# Editing an antibody Fv against an HTH araC/xylS-type domain-containing protein

Target, from the Bacteroidota/Chlorobiota group: MTIYQAEINRIKRNCYSNKSRINTVVEARRSIEHSFDKALTLNLLSHHCFTSKYHLLRLFKRYYGQTPTQYLTEKRISIAKELLTNGYNVTDTCYEIGIESPSSFSTLFKMHTGVTPSQ

Starting Fv, numbered sequentially along each chain: VH: DVQLQESGPSLVKPSQTLSLTCSVTGDSISSNYWSWIRKFPGNRLEYMGYVIDPSSSNYNPSLKSRISITRDTSKNQYYLDLNSVTTEDTATYYCANLTFEYWGQGTLVTVSA VL: DIVLTQSPATLSVTPGNSVSLSCRASQSIEDDLHWYQQKSHESPRLLIKYADTLESGIPSRFRGRGRGTRFRLSINSVETEDFGMYFCQQEYSEISTFGGGTKLEIK

Modelled complex:
């Protein structure tokens, strides 16, 4: 706990400088890249980075050009394209990329690719 | 192509509630986050506040408990409610995303007896 | 409350000449200062974000600089489409504020 608390305090101090702002965004991106298949929410990301949702959104947009939610969706759709090409059906694809609803997946997929998953 | 369009009354009487809708097309309202801004006669801009989700809203202190910003993801819309208006609330009202790349075209609301 | 003071209130210029607009903050806002153009009957248009970063699609004749409390927007060789209102905005605090604007008009 003491080591954990010291690390939490270090991260907090780093999030209030330009260098720590960059590190905060890099950590948020890493979380998305490694955990896109989990129930990864803006709440969890902002809590992990010890910042408000407001500041995380602004920082992530500043350095990656997108909101964290947009980045996560693009990552999921990118992986979904690979799975569908490799013969996964829509239901198994949803499970693998962490989207609970096939209808929500189809809508997002068409929005980002121009076609439905079955195409 | 994200587009925002304000709608609502153009005339509101003093002491009533001003209610406006922002309709968003070309993107899901859940993939971005949303603000209201107004421009007074004389070209002064005022940031009114934002909504991220029902538990994460913040408002300009000058508007305090008079303002509420909410959203409805099923309709792809978000809303402004401004209570107890006076003639000083006469302005052009804009919706915009939180980082201000996308703006509605604005709607003039006049508060007069 | 962070007050942004823009000067001058009005700036008259002949096309082809260069101008510089000022924005001063009542406290340090680091580089969290953004510039907007608004023409009559249009919505504000983002020009410069974070004091010096040109928004995509904005002509390179626009340039921002500054940090802390003093910021400037420069327009090199003003063109006729550049006339209108210019606003600075801070997002250092969660509740943003705007400057009072500078009107750029033809001389």
């Amino acid at each position: 706990m003491t080591i954990y608390q010291a690390e939490i305090n270090r991260i907090k101090r780093n999030c209030y400088s330009n260098k720590s702002r960059i590190n905060t965004v890099v950590e948020a991106r890493r979380s998305i890249e490694h955990s896109f298949d989990k129930a990864l929410t803006l709440n969890l990301l902002s809590h992990h980075c010890f910042t408000s949702k407001y500041h995380l959104l602004r920082l992530f947009k500043r350095y990656y050009g997108q909101t964290p939610t947009q980045y996560l969706t693009e990552k999921r759709i990118s992986i979904a394209k690979e799975l569908l090409t490799n013969g996964y059906n829509v239901t198994d694809t949803c499970y693998e990329i962490g989207i609970e609803s096939p209808s929500s997946f189809s809508t997002l997929f068409k929005m980002h690719t121009g076609v439905t998953p079955s195409q | 192509d994200v587009q925002l369009q304000e709608s609502g009354p153009s005339l509101v009487k003093p002491s009533q509630t001003l209610s406006l809708t922002c309709s968003v097309t070309g993107d899901s309202i859940s993939s971005n986050y949303w603000s209201w801004i107004r421009k007074f006669p004389g070209n002064r801009l005022e940031y009114m506040g934002y909504v991220i989700d029902p538990s994460s809203s913040n408002y300009n202190p000058s508007l305090k408990s008079r303002i509420s910003i909410t959203r409805d993801t099923s309709k792809n819309q978000y809303y402004l409610d401004l209570n107890s208006v006076t003639t000083e609330d006469t302005a052009t009202y804009y919706c915009a995303n939180l980082t201000f790349e996308y703006w509605g075209q604005g709607t003039l609301v006049t508060v007069s007896a | 409350d962070i007050v942004l003071t823009q000067s001058p209130a009005t700036l008259s210029v002949t096309p082809g000449n260069s101008v510089s607009l000022s924005c001063r903050a009542s406290q340090s806002i680091e580089d969290d200062l953004h510039w907007y153009q608004q023409k009559s009957h249009e919505s504000p248009r983002l020009l410069i974000k974070y004091a010096d970063t040109l928004e995509s699609g904005i002509p390179s004749r626009f340039r921002g600089r500054g940090r802390g409390t003093r910021f400037r927007l420069s327009i090199n060789s003003v063109e006729t489409e550049d006339f209108g209102m210019y606003f600075c905005q801070q997002e250092y605090s969660e509740i943003s504020t705007f400057g009072g604007g500078t009107k750029l008009e033809i001389k």

All structures and binding outcomes are computational predictions, and none has been measured.

## Trial 1: VH D53S + VL D32E

VH D53 in CDR-H2 forms a salt bridge with target K53, and VL D32 in CDR-L1 forms one with target R58. The pair of edits is predicted to be unfavorable for binding. The model cannot place the variant reliably, so its contacts are unknown. Serine removes a charge and glutamate lengthens an acid, and either could disturb a bridge. The starting design remains the template.

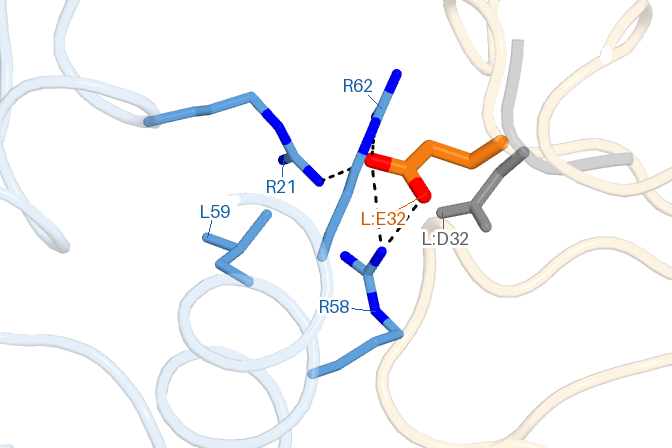
VL D32E near target R21, R58 and R62, with the old side chain gray, the new one orange and target residues blue. In every panel, a dashed line is a polar contact in that particular model; the text goes by what most predictions agree on, which may be fewer bonds.

## Trial 2: VH Y33H + VH D53E + VL E30D

VH Y33 in CDR-H1 packs against target L57 and T67 and hydrogen-bonds to T69. VH D53 pairs with target K53, and VL E30 with target R21. The prediction is a worse binder. Again no dependable pose emerges. Both acids keep their charge, so their altered reach or the smaller ring may be responsible.

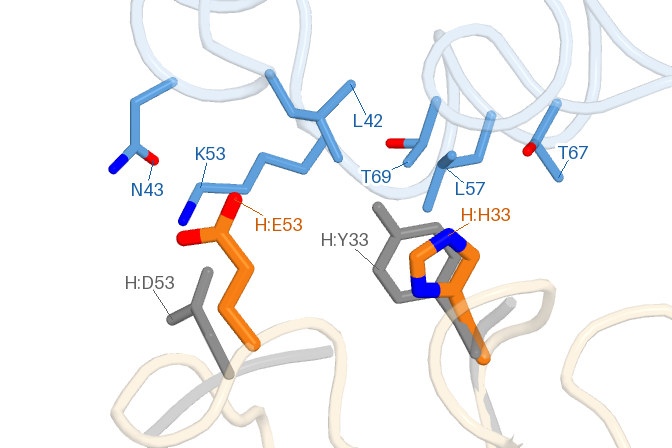
VH Y33H and D53E near target K53, L57, T67 and T69.

## Trial 3: VH S31Y + VH N32D + VL Y92K

In CDR-H1, the backbone of VH S31 hydrogen-bonds to target T67 and Q70, while VH N32 grazes T67. VL Y92 in CDR-L3 grazes target H55. The edits leave the predicted hold on the target tighter, and all three enter the template.

VH Y31 keeps the T67 bond, packs against target T69 and Q70, and hydrogen-bonds to H112. VH D32 gains a salt bridge with target K61, while VL K92 still only grazes H55. Broader packing and a new charge pair plausibly explain the gain, although no edit is isolated.

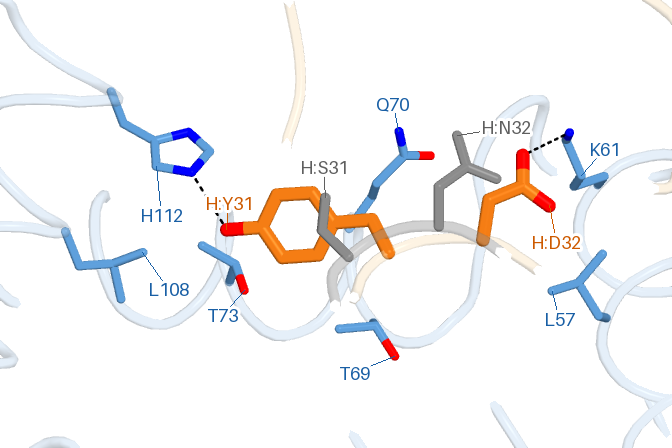
VH S31Y and N32D near target K61, T69, Q70 and H112.

## Trial 4: VH S56D + VL E91D

VH S56 in CDR-H2 lies at the margin of target K53. VL E91 in CDR-L3 packs against and bridges to target R58, and its backbone bonds to Y54 and R58. The combination is predicted to be favorable for binding and is carried forward.

VL D91 retains those contacts, and VH D56 bridges to target K53, although VH D53 loses its own bridge there. An acid at VH 56 may be better placed for this lysine, but the shorter VL side chain could also contribute.

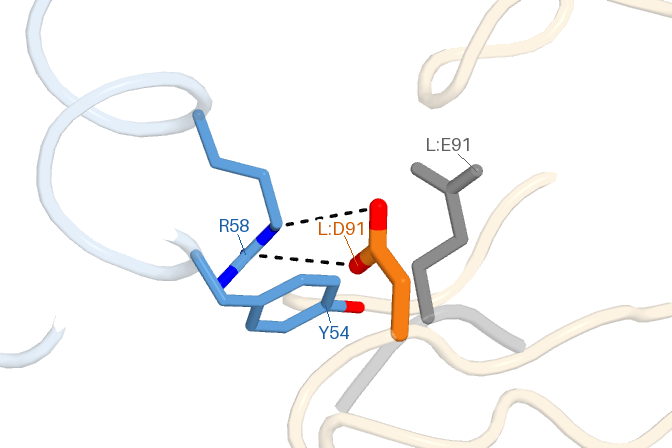
VL E91D beside target Y54 and R58.

## Trial 5: VH T99V

VH T99 in CDR-H3 packs against target K61 and hydrogen-bonds to it. Valine gives essentially no change in predicted binding and is not kept. It has a similar shape and preserves the packing, which suggests that the hydroxyl adds little.

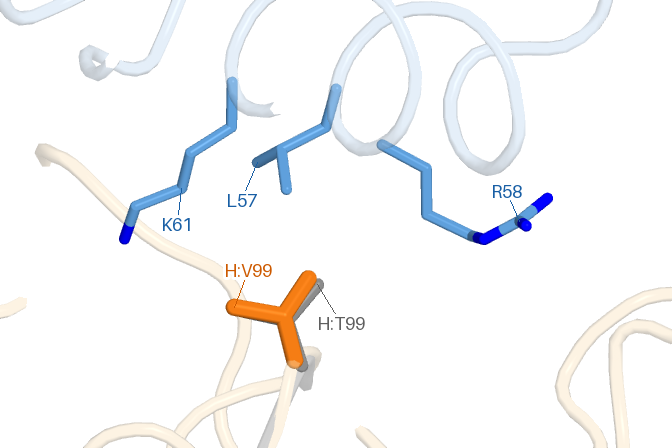
VH T99V near target L57, R58 and K61.

## Trial 6: VH D32Y + VL K92G

VH D32 bridges to target K61, while VL K92 sits near the like charge of target R21. The modelled hold is looser than the template's. VH Y32 packs against and hydrogen-bonds to target Q70, and VL G92 makes only glancing contacts. Losing the K61 bridge probably outweighs any relief of repulsion, though glycine may also loosen CDR-L3.

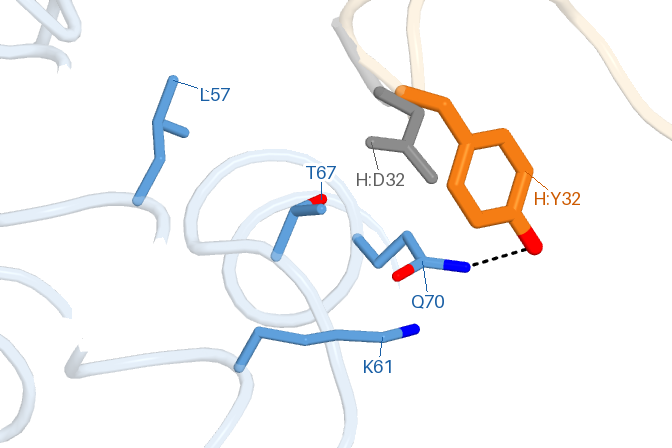
VH D32Y near target K61, T67 and Q70.

## Trial 7: VL Y50R

VL Y50 in CDR-L2 packs against target R62. The edit is predicted to be strongly unfavorable for binding. The new arginine puts a positive charge beside R62, the pose shifts, and distant CDR-H1 contacts with target K53, T69 and Q70 are lost. Repulsion in place of aromatic packing is the likely cause.

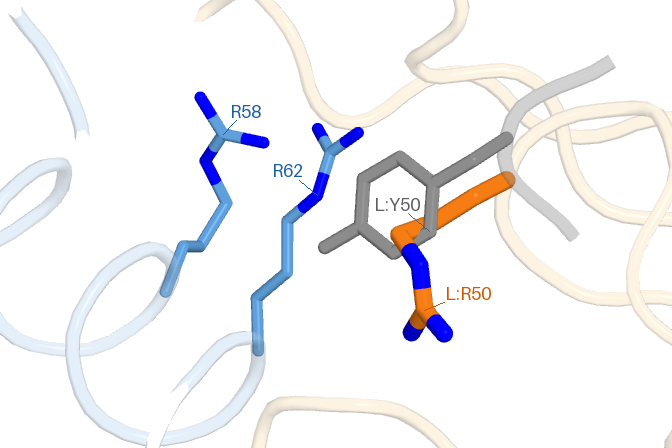
VL Y50R beside target R58 and R62.

## Trial 8: VH S28D + VL Y50F

VH S28 in CDR-H1 packs against target M111, and VL Y50 against target R62. The result is a worse predicted binder. VL F50 preserves the packing, but VH D28 finds no stable partner, and CDR-H1 hydrogen bonds to target Q70 and H112 disappear. An acid may suit the methionine surface poorly, though a cost from the missing tyrosine hydroxyl cannot be excluded.

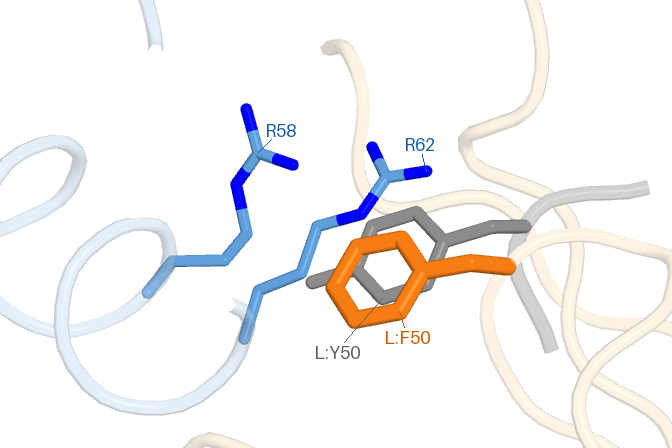
VL Y50F beside target R58 and R62.

## Trial 9: VH Y31P + VL D31S

VH Y31 covers target T69, Q70, T73 and H112 and hydrogen-bonds to T67 and H112. VL D31 in CDR-L1 bridges to target R21 and R62. These edits leave the computed hold much looser. VH P31 makes no lasting contact, and VL S31 merely brushes R62. Removing an aromatic patch and a doubly paired charge together probably accounts for the size of the drop.

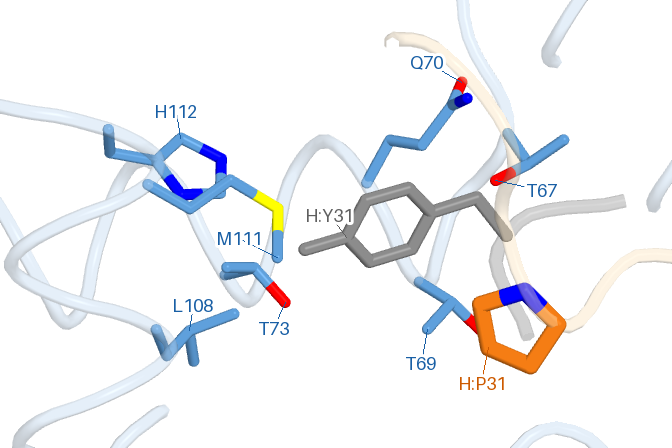
VH Y31P near target T67, T69, Q70, T73 and H112.

## Trial 10: VH D27N + VH L98I

VH D27 in CDR-H1 hydrogen-bonds to target Q70, and VH L98 in CDR-H3 packs against target Y54 and L57. The pair is predicted to be unfavorable for binding. VH I98 keeps both partners, but VH N27 loses the bond, and VH Y31 and Y33 lose some contacts. The amide may anchor CDR-H1 less well, or isoleucine's branching may alter the fit.

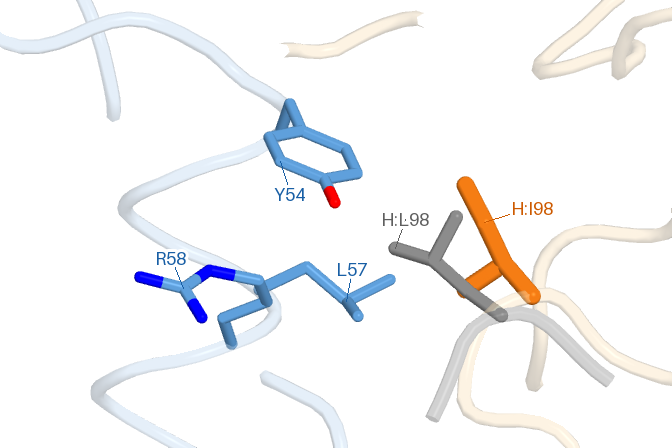
VH L98I near target Y54, L57 and R58.

## Trial 11: VH Y33G

VH Y33 now packs against target L42, K53 and L57 and hydrogen-bonds to the K53 backbone. Glycine yields a better predicted binder and joins the template.

VH G33 itself hardly reaches L57, but CDR-H2 gains contacts. VH I52 packs against target Y54, VH D53 regains its bridge to K53, and VH D56 packs against that lysine. The ring may have kept these neighbors from settling onto the target, so that its removal repays the lost contacts.

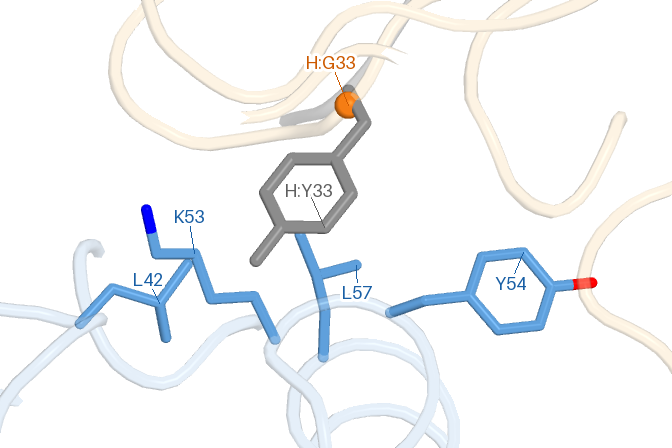
VH Y33G near target L42, K53, Y54 and L57.

## Trial 12: VL S93T

VL S93 in CDR-L3 hydrogen-bonds through its backbone to target Y54. Threonine leaves the predicted hold about as it was and is not adopted. The bond persists, as expected for a contact that does not use the side chain.

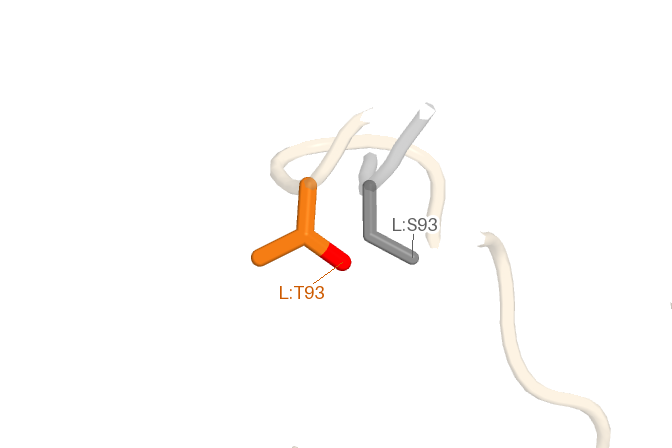
VL S93T, with no target residue close enough to be drawn.

## Trial 13: VL Y50R + VL D91S

VL Y50 rests against target R62, and VL D91 bridges to target R58. The combination is predicted to be unfavorable for binding. VL R50 packs against R62 but again brings like charges together. VL S91 hydrogen-bonds to R58, while the salt bridges from both VL 91 and VL D32 to that arginine vanish. Poorer charge matching is the likely reason. The drop is smaller than in trial 7, but the templates differ, so serine cannot be credited.

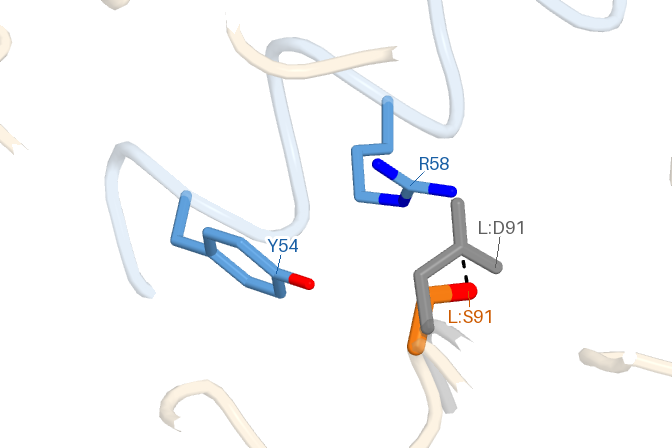
VL D91S beside target Y54 and R58.

## Trial 14: VL E30Q

VL E30 in CDR-L1 bridges to target R21. Glutamine brings no appreciable change in predicted binding, and the template stands. A hydrogen bond replaces the bridge, and probably suffices because VL D31 and D32 also supply negative charge near R21.

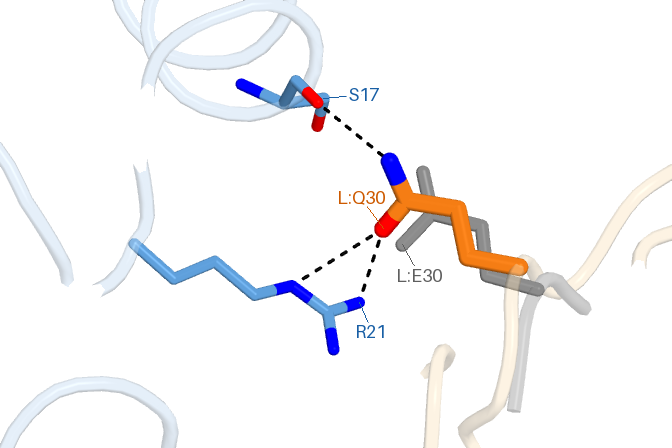
VL E30Q near target S17 and R21.

## Trial 15: VH S30M

VH S30 in CDR-H1 only skims target T69. The edit leaves the modelled hold roughly unchanged and is not retained. Methionine also only skims T69, apparently finding no surface to bury. The bond from VH D27 to target Q70 is lost without evident cost, so that bond alone may not explain trial 10.

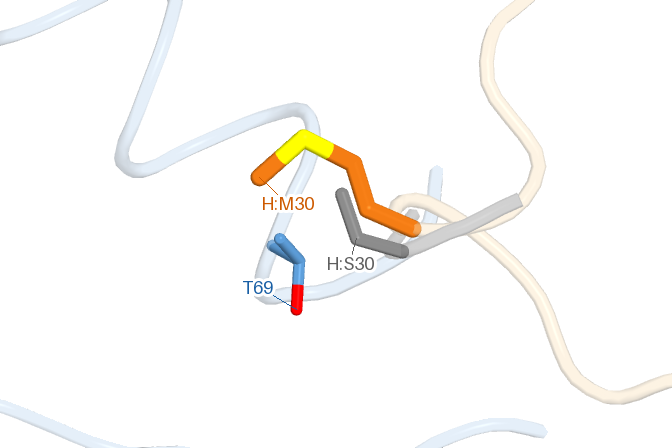
VH S30M near target T69.

## Trial 16: VH D53E + VH D56E + VH L98P

VH D53 and D56 both pack against and bridge to target K53, and VH L98 contacts target Y54 and L57. Together the edits are predicted to be strongly unfavorable for binding. VH E56 keeps its bridge, but VH E53 trades its own for contacts that include target L42 and T69. VH P98 loses Y54, and neighboring VH T99 loses its bond to target K61. Overlong acids and a proline-constrained CDR-H3 could each contribute.

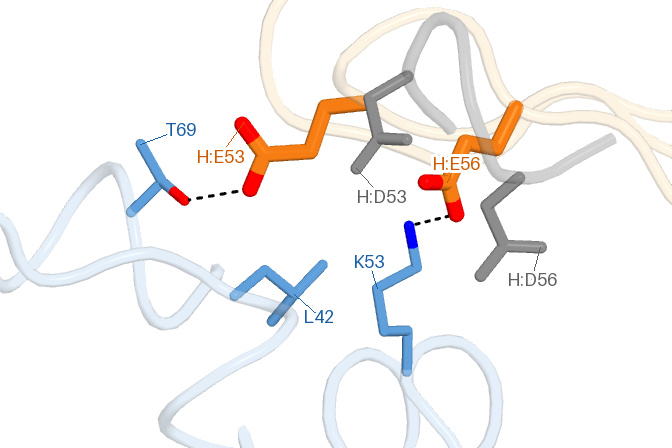
VH D53E and D56E near target L42, K53 and T69.

## Trial 17: VH F100L

VH F100 in CDR-H3 has no persistent target contact. The prediction is no real change in binding, and the template is kept. Leucine also stays clear of the target, and the small packing shifts elsewhere appear to cancel or matter little.

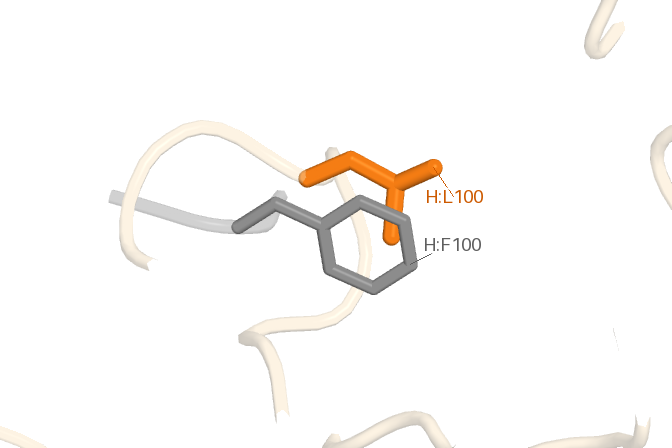
VH F100L, with no target residue near enough to be shown.

## Final design

The best design is the template from trial 11, carrying VH S31Y + N32D + Y33G + S56D and VL E91D + Y92K. It is predicted to bind far better than the starting Fv, with moderate confidence in the modelled interface.

Final sequence: VH: DVQLQESGPSLVKPSQTLSLTCSVTGDSISYDGWSWIRKFPGNRLEYMGYVIDPSDSNYNPSLKSRISITRDTSKNQYYLDLNSVTTEDTATYYCANLTFEYWGQGTLVTVSA VL: DIVLTQSPATLSVTPGNSVSLSCRASQSIEDDLHWYQQKSHESPRLLIKYADTLESGIPSRFRGRGRGTRFRLSINSVETEDFGMYFCQQDKSEISTFGGGTKLEIK

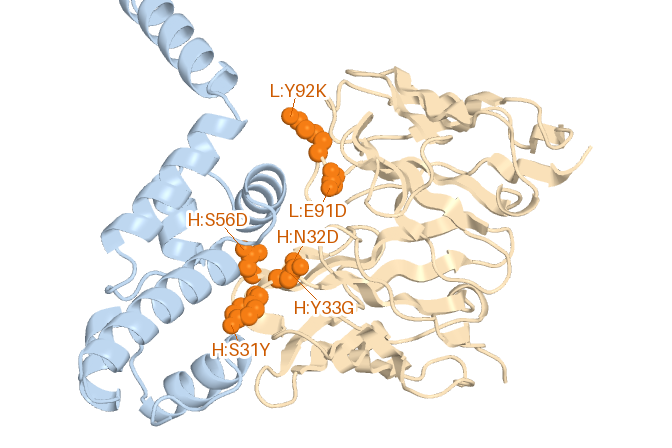
The final complex, with the target pale blue, the binder pale orange and side chains that differ from the start as orange spheres.

## What the predictions favor

The predictions favor acids facing the target's basic residues: VH D53 and D56 at K53, VH D32 and E101 at K61, and VL D31, D32 and D91 around R21, R58 and R62. Aspartate is the safer choice at VH 32, 53 and 56 and VL 31, 32 and 91, although the evidence comes from combined edits.

They also favor tyrosine at VH 31 over target T69, Q70, T73 and H112, and at VL 50 against R62. VH Y50, I52 and L98 supply nonpolar packing around target Y54 and L57, and glycine at VH 33 appears to give CDR-H2 room. VH 30, 99 and 100 and VL 30 and 93 tolerate the substitutions tried, without predicted gain.

The clearest thing to avoid is a positive charge at VL 50. Variants that remove the acids at VH 32, VL 31 or VL 91, lengthen the CDR-H2 acids, or put proline at VH 31 or 98 are also predicted to bind less well.